# Fitting a minibinder to a DUF2147 domain-containing protein

How do you grip a surface that is both oily and charged? The site on this target, a DUF2147 domain-containing protein from Dyadobacter, mixes hydrophobic side chains with arginines, lysines and aspartates. A binder has to cover the former without stranding the latter away from water or a polar partner.

Target sequence: MSLFRKSTCLIAGVLIFWCDVGYSQAEISGKWLSPDGDRKIEIYENNGSYSGKIIWLKSNTGKVRVGDIVMKNIIYKNDHWEGSAYIPARDRDLPVSISMPGDDELEMTGKVGMISRTKRWKRCK

Starting binder, a helical design of 92 residues: QRPSDNYTPEELSFLKGIFDSFVDVLFERSEKGLNTEFTEEEWIEVYKEGITNYYKKEYGTDNVSEDKKDELVAHLEAVGEEFADELFADFA

The predicted pose of the binder on its target:
């Protein structure tokens, strides 16, 4: 009685243990449009971390240029990403956390002490 | 309408200078690995450090009364969200 029940559950149990391997994770890589529509960045992976660079600017009046790295050391942690982002107003980097509420939506939260702001970017097609 | 509308350009420039000194305190603490998660009381003390730093830099003195510091903290709390919006306008 008990031996036949073990055999059936064993095969199903092994497949269940690999379910996490079969799920797609949110993909942060790609081209993203800023909330104000004034710039685009490309987020790309190299050796398990992500970077972001300016790929387009609506106008050439800011302190950033196409090709500038504005996000770096972005690492996946606990269903979100953490790293640093550039803040042109101070010419400094600050901690950033990133979540994707949908495949085409990117929420970036930057923080300096208790001051924080969240910005929502849209994926470019 | 906006809190900043209650101030002259000169007053806003002064308050912005204090806000920038306060933000410098936050960056310096973060770079040294010090705690930057504050209670409300600790927030007020960091604002006051920023005020003192600004007076030392701009006027060569830390002679600022506690009553004046309390007044300036209230102004910074009134306009601080607009200054923070500007700080983060173009990040990333």
């Amino acid at each position: 009685m008990s031996l036949f029940r073990k055999s059936t559950c064993l095969i199903a149990g092994v497949l269940i243990f690999w379910c996490d391997v079969g799920y797609s994770q949110a993909e942060i890589s790609g081209k993203w449009l800023s909330p104000d529509g004034d710039r685009k960045i490309e987020i790309y992976e190299n050796n398990g971390s992500y970077s972001g660079k300016i790929i387009w600017l609506k106008s050439n009046t800011g302190k950033v240029r196409v090709g500038d790295i504005v996000m770096k050391n972005i690492i996946y942690k606990n269903d979100h990403w953490e790293g640093s982002a550039y803040i042109p107003a101070r010419d400094r980097d600050l901690p950033v956390s990133i979540s994707m509420p949908g495949d085409d939506e990117l929420e970036m939260t930057g923080k300096v002490g208790m001051i924080s702001r969240t910005k929502r970017w849209k994926r470019c097609k | 309408q906006r809190p900043s509308d209650n101030y002259t350009p000169e007053e806003l420039s002064f308050l912005k200078g204090i806000f920038d000194s306060f933000v410098d305190v936050l960056f310096e603490r973060s770079e040294k690995g010090l705690n930057t998660e504050f209670t409300e009381e600790e927030w007020i003390e960091v604002y006051k450090e920023g005020i003192t730093n600004y007076y030392k830099k701009e006027y060569g003195t830390d002679n600022v009364s506690e009553d004046k510091k309390d007044e300036l903290v209230a102004h910074l709390e009134a306009v601080g969200e607009e200054f923070a919006d500007e700080l983060f306008a173009d990040f990333a």

All structures and binding effects here are computed predictions, not laboratory measurements. Each candidate adds binder mutations to the current lead and is compared with it.

## Isoleucine in place of Phe19, aspartate in place of Phe27, valine in place of Phe88

In the binder's first helix, Phe19 touches target Ile115, and Phe27 meets target Arg90, Arg92 and Val112. Phe88, in the third helix, covers a patch including target Ile87, Leu94 and Gly110. Is this variant a weaker or stronger partner?

Result: Far weaker, the prediction says. Ile19 has no steady contact, and Val88 reaches less of the patch. Asp27 forms a salt bridge with target Arg92, probably too little to repay the lost packing.

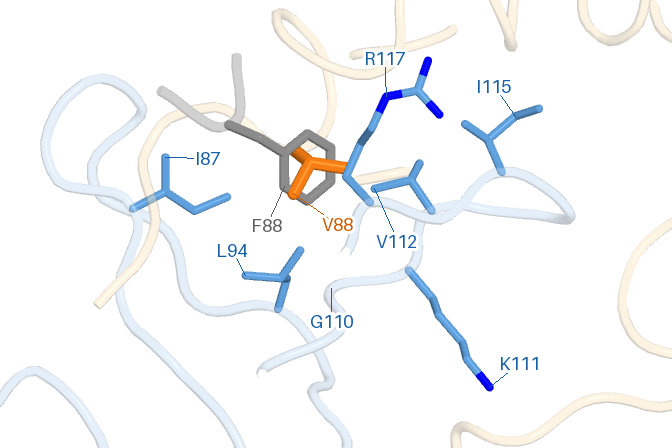
Valine (orange) in place of Phe88 (gray), with target residues including Ile87, Leu94 and Arg117 in blue. The close-ups each come from a single predicted structure, whose polar contacts are dashed; the description keeps to bonds found in a majority of the models.

## Asparagine in place of Trp43

Trp43, in the second helix, rests against target Met114 and Ile115. Should we expect asparagine to leave binding intact, or change it?

Result: Change it, for the better, in the model, and this becomes the current lead. Asn43 keeps only the Met114 contact, so the bulky ring may have been an awkward fit beside this target loop.

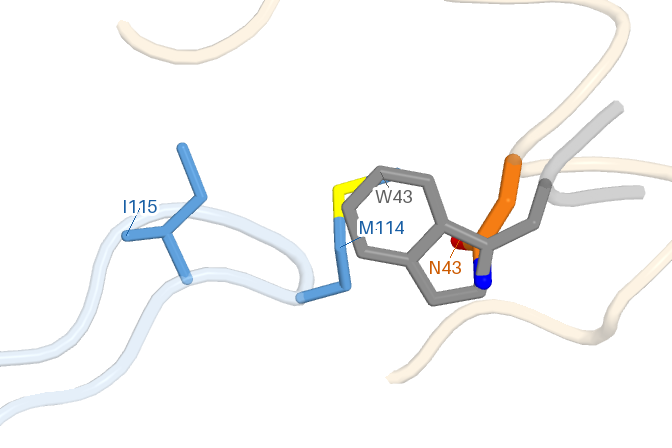
Asparagine in place of Trp43, beside target Met114 and Ile115.

## Valine in place of Leu26, asparagine in place of Asp90, methionine in place of Phe91

Leu26 touches target Val112 and Gly113. In the binder's tail, Asp90 meets target Pro88, while Phe91 lies against target residues including Leu94, Val96 and Met108. Tighter or looser binding after these mutations?

Result: Much tighter, as predicted, and all three carry forward. Val26 keeps target Val112, Asn90 hydrogen-bonds to target Arg39, and Met91 settles against target Ile87, Met108 and Lys119. Flexible methionine may fit more easily than a rigid ring, though the credit cannot be divided.

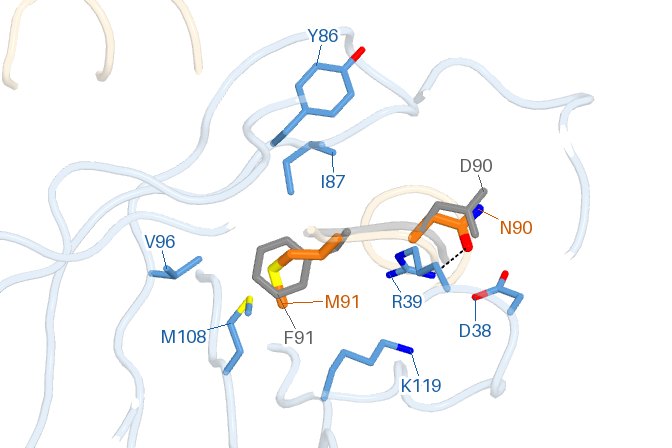
Methionine in place of Phe91 and asparagine in place of Asp90, near target Arg39, Ile87 and Met108.

## Alanine in place of Phe27, aspartate in place of Glu28, histidine in place of Ser30

Phe27 now spreads over target Ile87, Arg90 and Arg92 through Leu94. Glu28 has no steady partner, and Ser30 grazes target Pro95. Does this candidate make a weaker or stronger partner?

Result: Stronger, it appears from the model, making it the current lead. Ala27 touches target Arg92, Asp28 pairs with that arginine, and His30 hydrogen-bonds to target Ser84 while covering Leu94 and Pro95. These additions plausibly outweigh the lost ring.

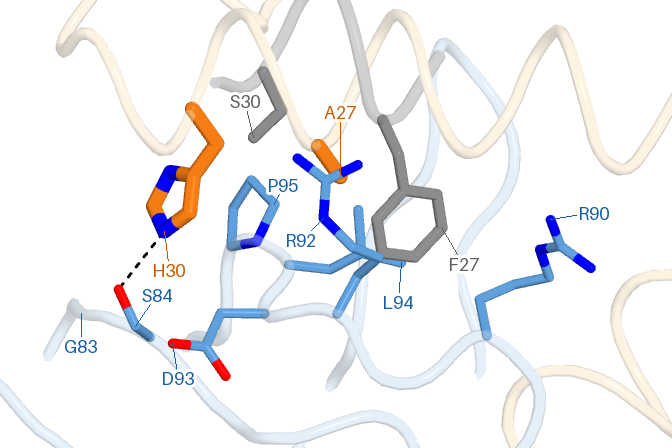
Alanine in place of Phe27 and histidine in place of Ser30, near target Ser84, Arg92 and Pro95.

## Histidine in place of Asp20, serine in place of Ala27, leucine in place of Glu81

Asp20 and Glu81 form salt bridges with target Arg90 and Arg117 respectively, and Ala27 touches target Arg92. Will binding stay intact, or change?

Result: It is predicted to stay intact, and the current lead stands. His20 and Ser27 hydrogen-bond to their arginines, and Leu81 lies against target Ile115 and Arg117, perhaps offsetting the lost charge pairs.

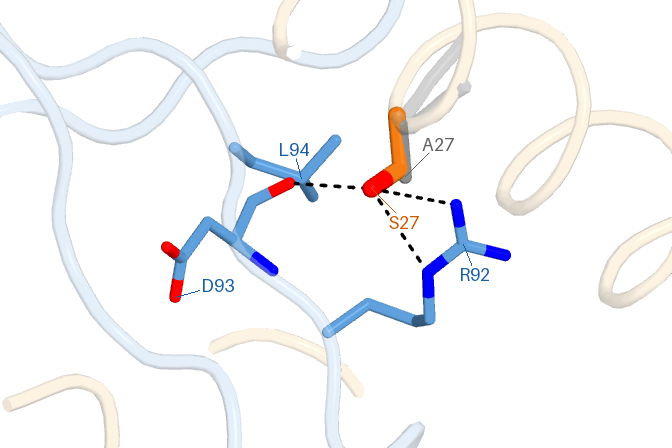
Serine in place of Ala27, beside target Arg92, Asp93 and Leu94.

## Leucine in place of Asn43, tryptophan in place of Phe88, isoleucine in place of Ala92

Asn43 touches target Met114, and Phe88 covers the patch around target Ile87. Ala92, the binder's last residue, nestles against target Val70, Met71 and Met108, its backbone bonded to target Arg39 and Tyr86. Tighter or looser?

Result: Far looser, by prediction. Trp88 loses target Ile87 and Val112, while Ile92 gives up those backbone bonds and moves toward target Lys119 and Trp121. Extra bulk may be displacing the tail.

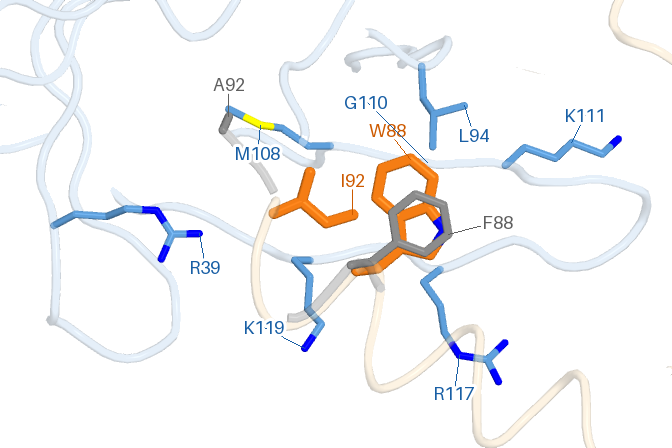
Isoleucine in place of Ala92 and tryptophan in place of Phe88, near target Leu94, Met108 and Lys119, with the old binder laid onto the new pose.

## Valine in place of Asp24, tyrosine in place of Ala27 and of Phe88

Asp24 pairs with target Arg90, Ala27 meets target Arg92, and Phe88's neighbors include target Leu94 and Val112. Is the variant a weaker or stronger partner?

Result: Much weaker, as modelled. Val24 has no steady contact, and Tyr27 lies on target Leu94 and Pro95. Tyr88 hydrogen-bonds to the backbone of target Lys111 but leaves Leu94 and Val112. Lost salt bridges at binder positions 24 and 28 may share the blame.

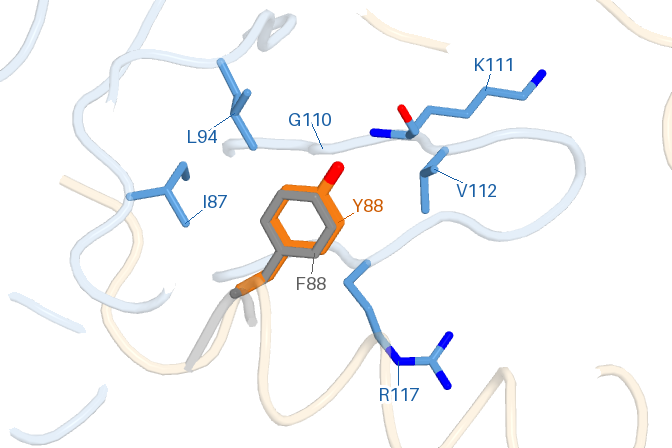
Tyrosine in place of Phe88, among target Ile87, Leu94 and Lys111.

## Tyrosine in place of Phe22

Phe22 leans on target Val112. Should an added hydroxyl leave binding intact, or change it?

Result: Leave it intact, the model suggests, so the current lead stays. Tyr22 keeps the same contact, and its hydroxyl apparently adds little.

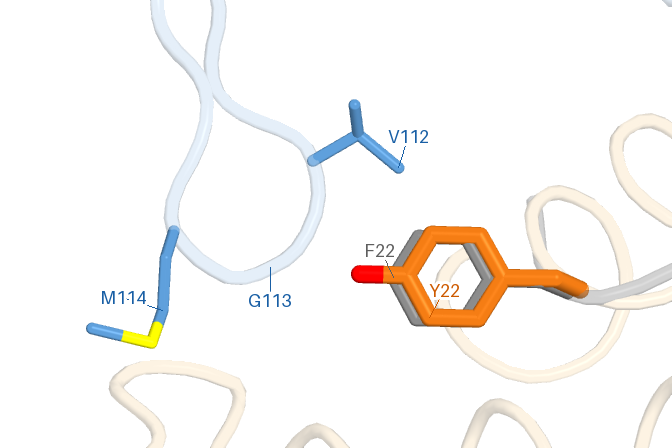
Tyrosine in place of Phe22, beside target Val112, Gly113 and Met114.

## Glutamate in place of Asp24, aspartate in place of Ala27, tyrosine in place of Ala92

Asp24 and Ala27 face target Arg90 and Arg92 respectively, while Ala92 sits by target Val70, Met71 and Met108. Is binding tighter or looser afterward?

Result: Predicted binding is far looser. Glu24 switches to target Arg92, and Asp27 lies against that arginine and the like-charged target Asp93. Tyr92 reaches target Ile41 and Ile54 but loses Met71, Met108 and the backbone bond to Arg39. The new contacts seem poor substitutes for the old.

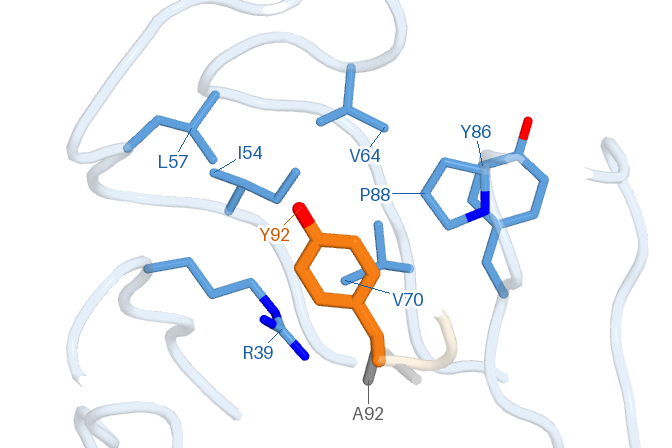
Tyrosine in place of Ala92, near target Arg39, Ile54 and Val70.

## Tyrosine in place of Asp20, aspartate in place of Glu37 and of Asn90

Asp20 pairs with target Arg90, Glu37 pairs with target Lys111, and Asn90 makes a backbone hydrogen bond to target Arg39. Does binding hold, or change?

Result: It holds in the prediction, and the current lead is kept. Tyr20 lies against Arg90, while Asp37 and Asp90 preserve the old links. Asp90 also sits near target Asp36 and Asp38, without an evident net cost.

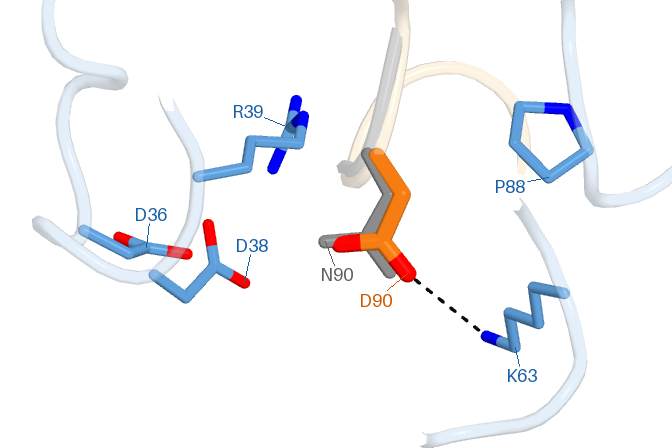
Aspartate in place of Asn90, near target Asp36, Asp38 and Arg39.

## Glutamine in place of Asp24 and of Glu81, glutamate in place of His30

Asp24 and Glu81 pair with target Arg90 and Arg117, and His30 hydrogen-bonds to target Ser84. A weaker partner, or a stronger one?

Result: Far weaker, according to the model. Glu30 keeps histidine's contacts, but neither glutamine can form a salt bridge. Because an earlier candidate tolerates leucine at 81, losing Asp24 or adding charge at 30 is the likelier cause.

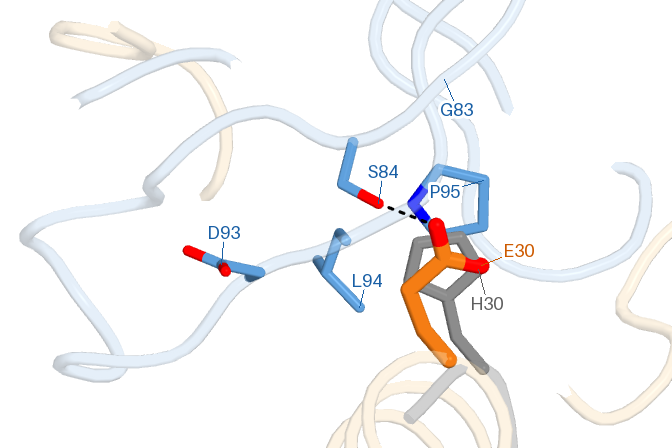
Glutamate in place of His30, near target Ser84, Asp93 and Pro95.

## Glutamine in place of His30, glutamate in place of Ala89, isoleucine in place of Met91

His30 bonds to target Ser84, Ala89 skims target Lys119, and Met91 spans a surface around target Ile87 and Met108. Should we expect binding to change?

Result: No, it is computed to be about the same, and the current lead remains. Gln30 keeps the hydrogen bond, Glu89 stays peripheral, and Ile91 still reaches target Ile87 and Met108, which probably suffices.

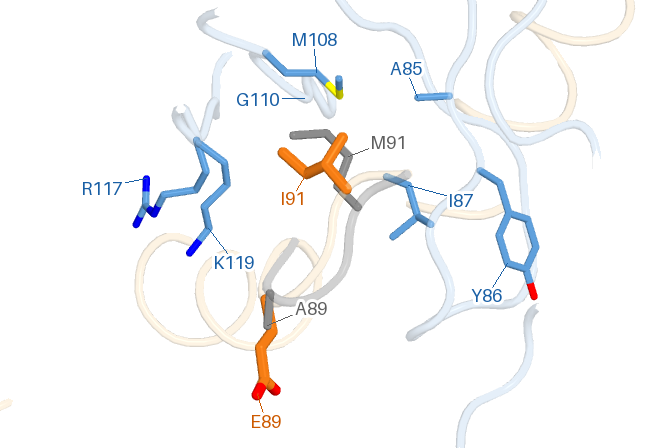
Isoleucine in place of Met91 and glutamate in place of Ala89, near target Ile87, Met108 and Lys119.

## Asparagine in place of Phe88

Phe88 contacts target Ile87, Leu94, Gly110, Lys111, Val112 and Arg117. Tighter or looser with a small amide there?

Result: Looser, the model predicts. Asn88 retains only Arg117 from that set and adds a backbone hydrogen bond to target Lys119. This lone mutation is the most direct sign that the ring's hydrophobic packing matters.

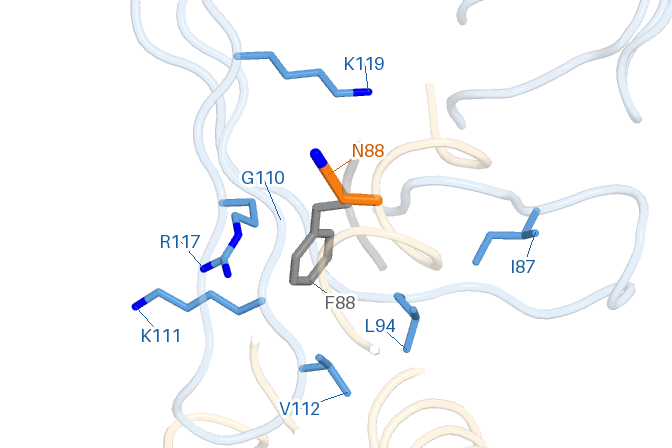
Asparagine in place of Phe88, among target Ile87, Leu94 and Arg117.

## Alanine in place of Val23, tryptophan in place of Thr36, glutamate in place of Ala92

Val23 touches target Arg90 and Val112, Thr36 meets target Pro95, and Ala92 tucks against target Val70, Met71 and Met108. Is this a weaker or stronger partner?

Result: Much weaker, in the prediction. Trp36 adds target Lys111, but Ala23 hardly reaches the target. Glu92 gains a salt bridge with target Arg39 while leaving Met71 and Met108. Lost hydrophobic contact may outweigh that bridge.

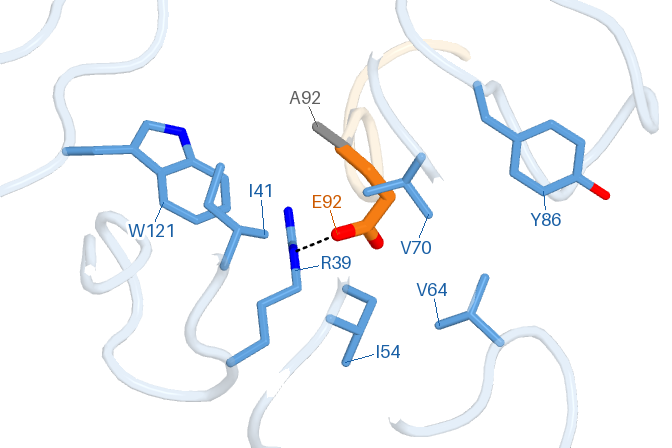
Glutamate in place of Ala92, near target Arg39, Val70 and Tyr86.

## Phenylalanine in place of His30

His30 covers target Leu94 and Pro95 and hydrogen-bonds to Ser84. Does a nonpolar ring leave binding intact, or change it?

Result: Modelled binding stays intact, and the current lead keeps histidine. Phe30 covers the same residues plus target Asp93, suggesting the hydrogen bond is dispensable.

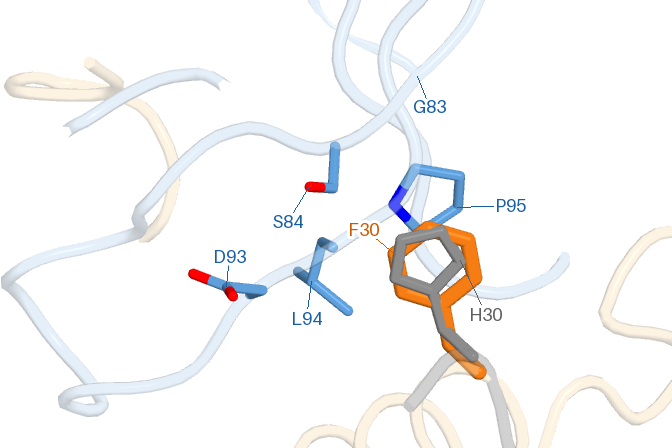
Phenylalanine in place of His30, beside target Ser84, Leu94 and Pro95.

## Tyrosine in place of Phe22, aspartate in place of Glu81 and of Asn90

Phe22 touches target Val112, Glu81 pairs with target Arg117, and Asn90 bonds to target Arg39. Tighter or looser binding?

Result: Neither, really, by prediction, so the current lead stands. All those interactions survive. Asp90 also pairs with target Lys63, possibly balancing repulsion from target Asp36 and Asp38.

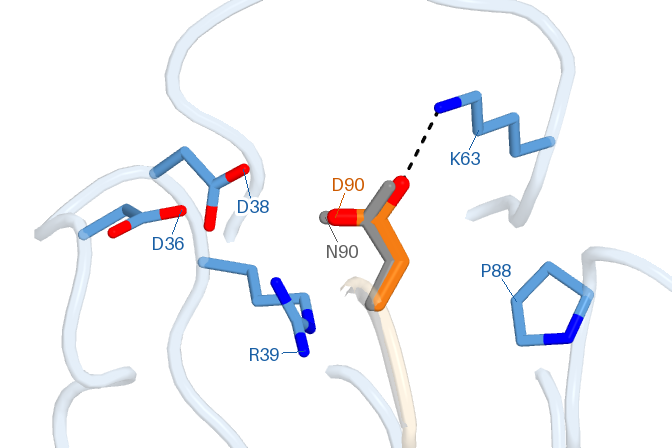
Aspartate in place of Asn90, near target Asp38, Arg39 and Lys63.

## Tryptophan in place of Asp20, tyrosine in place of Thr39, methionine in place of Ala92

Asp20 pairs with target Arg90, Thr39 brushes target Met114, and Ala92 bonds backbone to backbone with target Tyr86. Is the candidate weaker or stronger?

Result: Weaker, it appears from the model. Trp20 rests on Arg90 without a salt bridge, and Tyr39 remains marginal. Met92 leaves Tyr86 for the target strand around Thr109, while binder Phe88 loses target Ile87 and Leu94. A shifted tail may unsettle the neighboring packing.

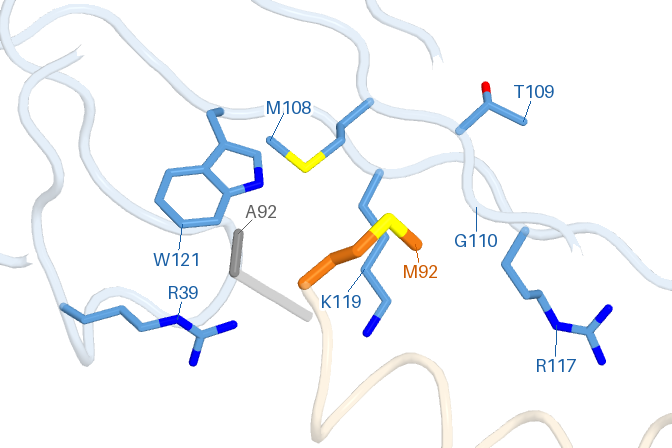
Methionine in place of Ala92, near target Met108, Thr109 and Lys119, with the old binder laid onto the new pose.

## Leucine in place of Ile18 and of His30, proline in place of Ser65

Ile18 and Ser65 make no lasting target contact, while His30 lies over target Ser84, Leu94 and Pro95. Should binding stay intact, or change?

Result: It is expected to stay intact, leaving the current lead in place. Leu18 and Pro65 remain uninvolved, and Leu30 covers histidine's footprint, which is apparently enough.

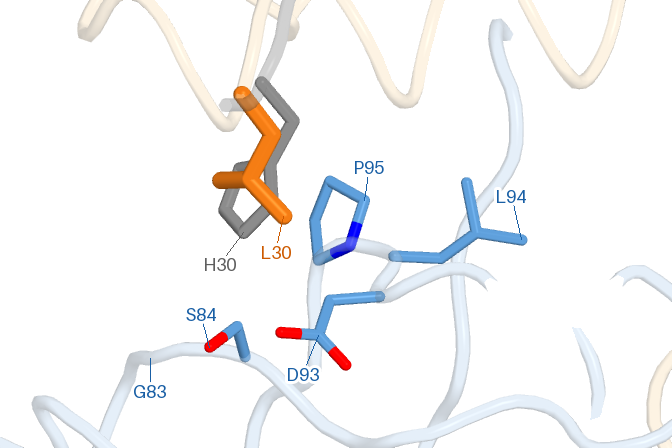
Leucine in place of His30, beside target Ser84, Leu94 and Pro95.

## Arginine in place of Glu40

Glu40, in the second helix, only grazes target Met114. Tighter or looser after reversing its charge?

Result: Neither, as computed, and the mutation is not kept. Arg40 makes fuller contact with Met114, but this position is probably too peripheral to matter.

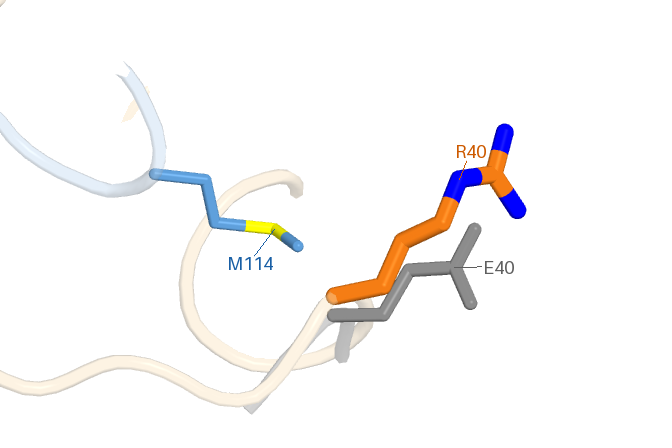
Arginine in place of Glu40, beside target Met114.

## What this target wants from a binder

The best design carries Val26, Ala27, Asp28, His30, Asn43, Asn90 and Met91. It is predicted to bind far better than the start, with a confidently modelled interface.

Final sequence: QRPSDNYTPEELSFLKGIFDSFVDVVADRHEKGLNTEFTEEENIEVYKEGITNYYKKEYGTDNVSEDKKDELVAHLEAVGEEFADELFANMA

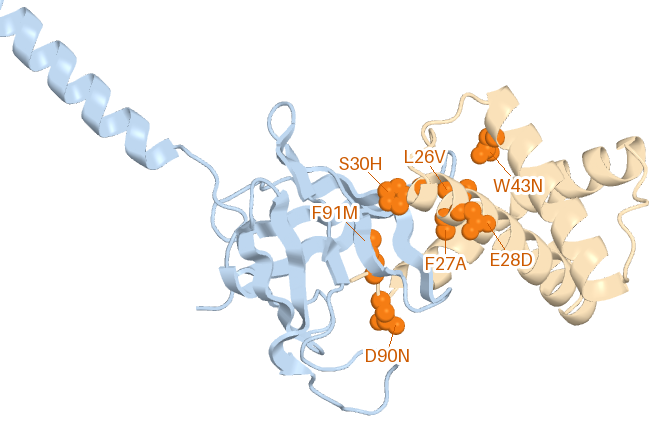
The final complex, with the target pale blue, the binder pale orange and side chains that differ from the start as orange spheres.

The predictions favor phenylalanine at binder position 88, against target Ile87, Leu94 and Val112. Nearby, they favor methionine or isoleucine at 91 and a small alanine at 92, whose backbone bonds to target Arg39 and Tyr86. Every candidate replacing Phe88 or Ala92 fares worse, although only asparagine at 88 is tested alone.

Around that core, the favored binder sets acids against the target's positive charges: Asp24 with Arg90, Asp28 and Glu31 with Arg92, Glu37 with Lys111, and Glu81 and Asp85 with Arg117. Asp24 looks worth keeping, though it only changes alongside other mutations, whereas the bridges from binder positions 20 and 81 seem replaceable.

In the binder's first helix, the predictions favor valines at 23 and 26 against target Val112, a small residue at 27, and an uncharged side chain at 30 that covers target Leu94 and Pro95. They argue against tryptophan at 43, bulk at 92, and trading hydrophobic packing for an extra salt bridge.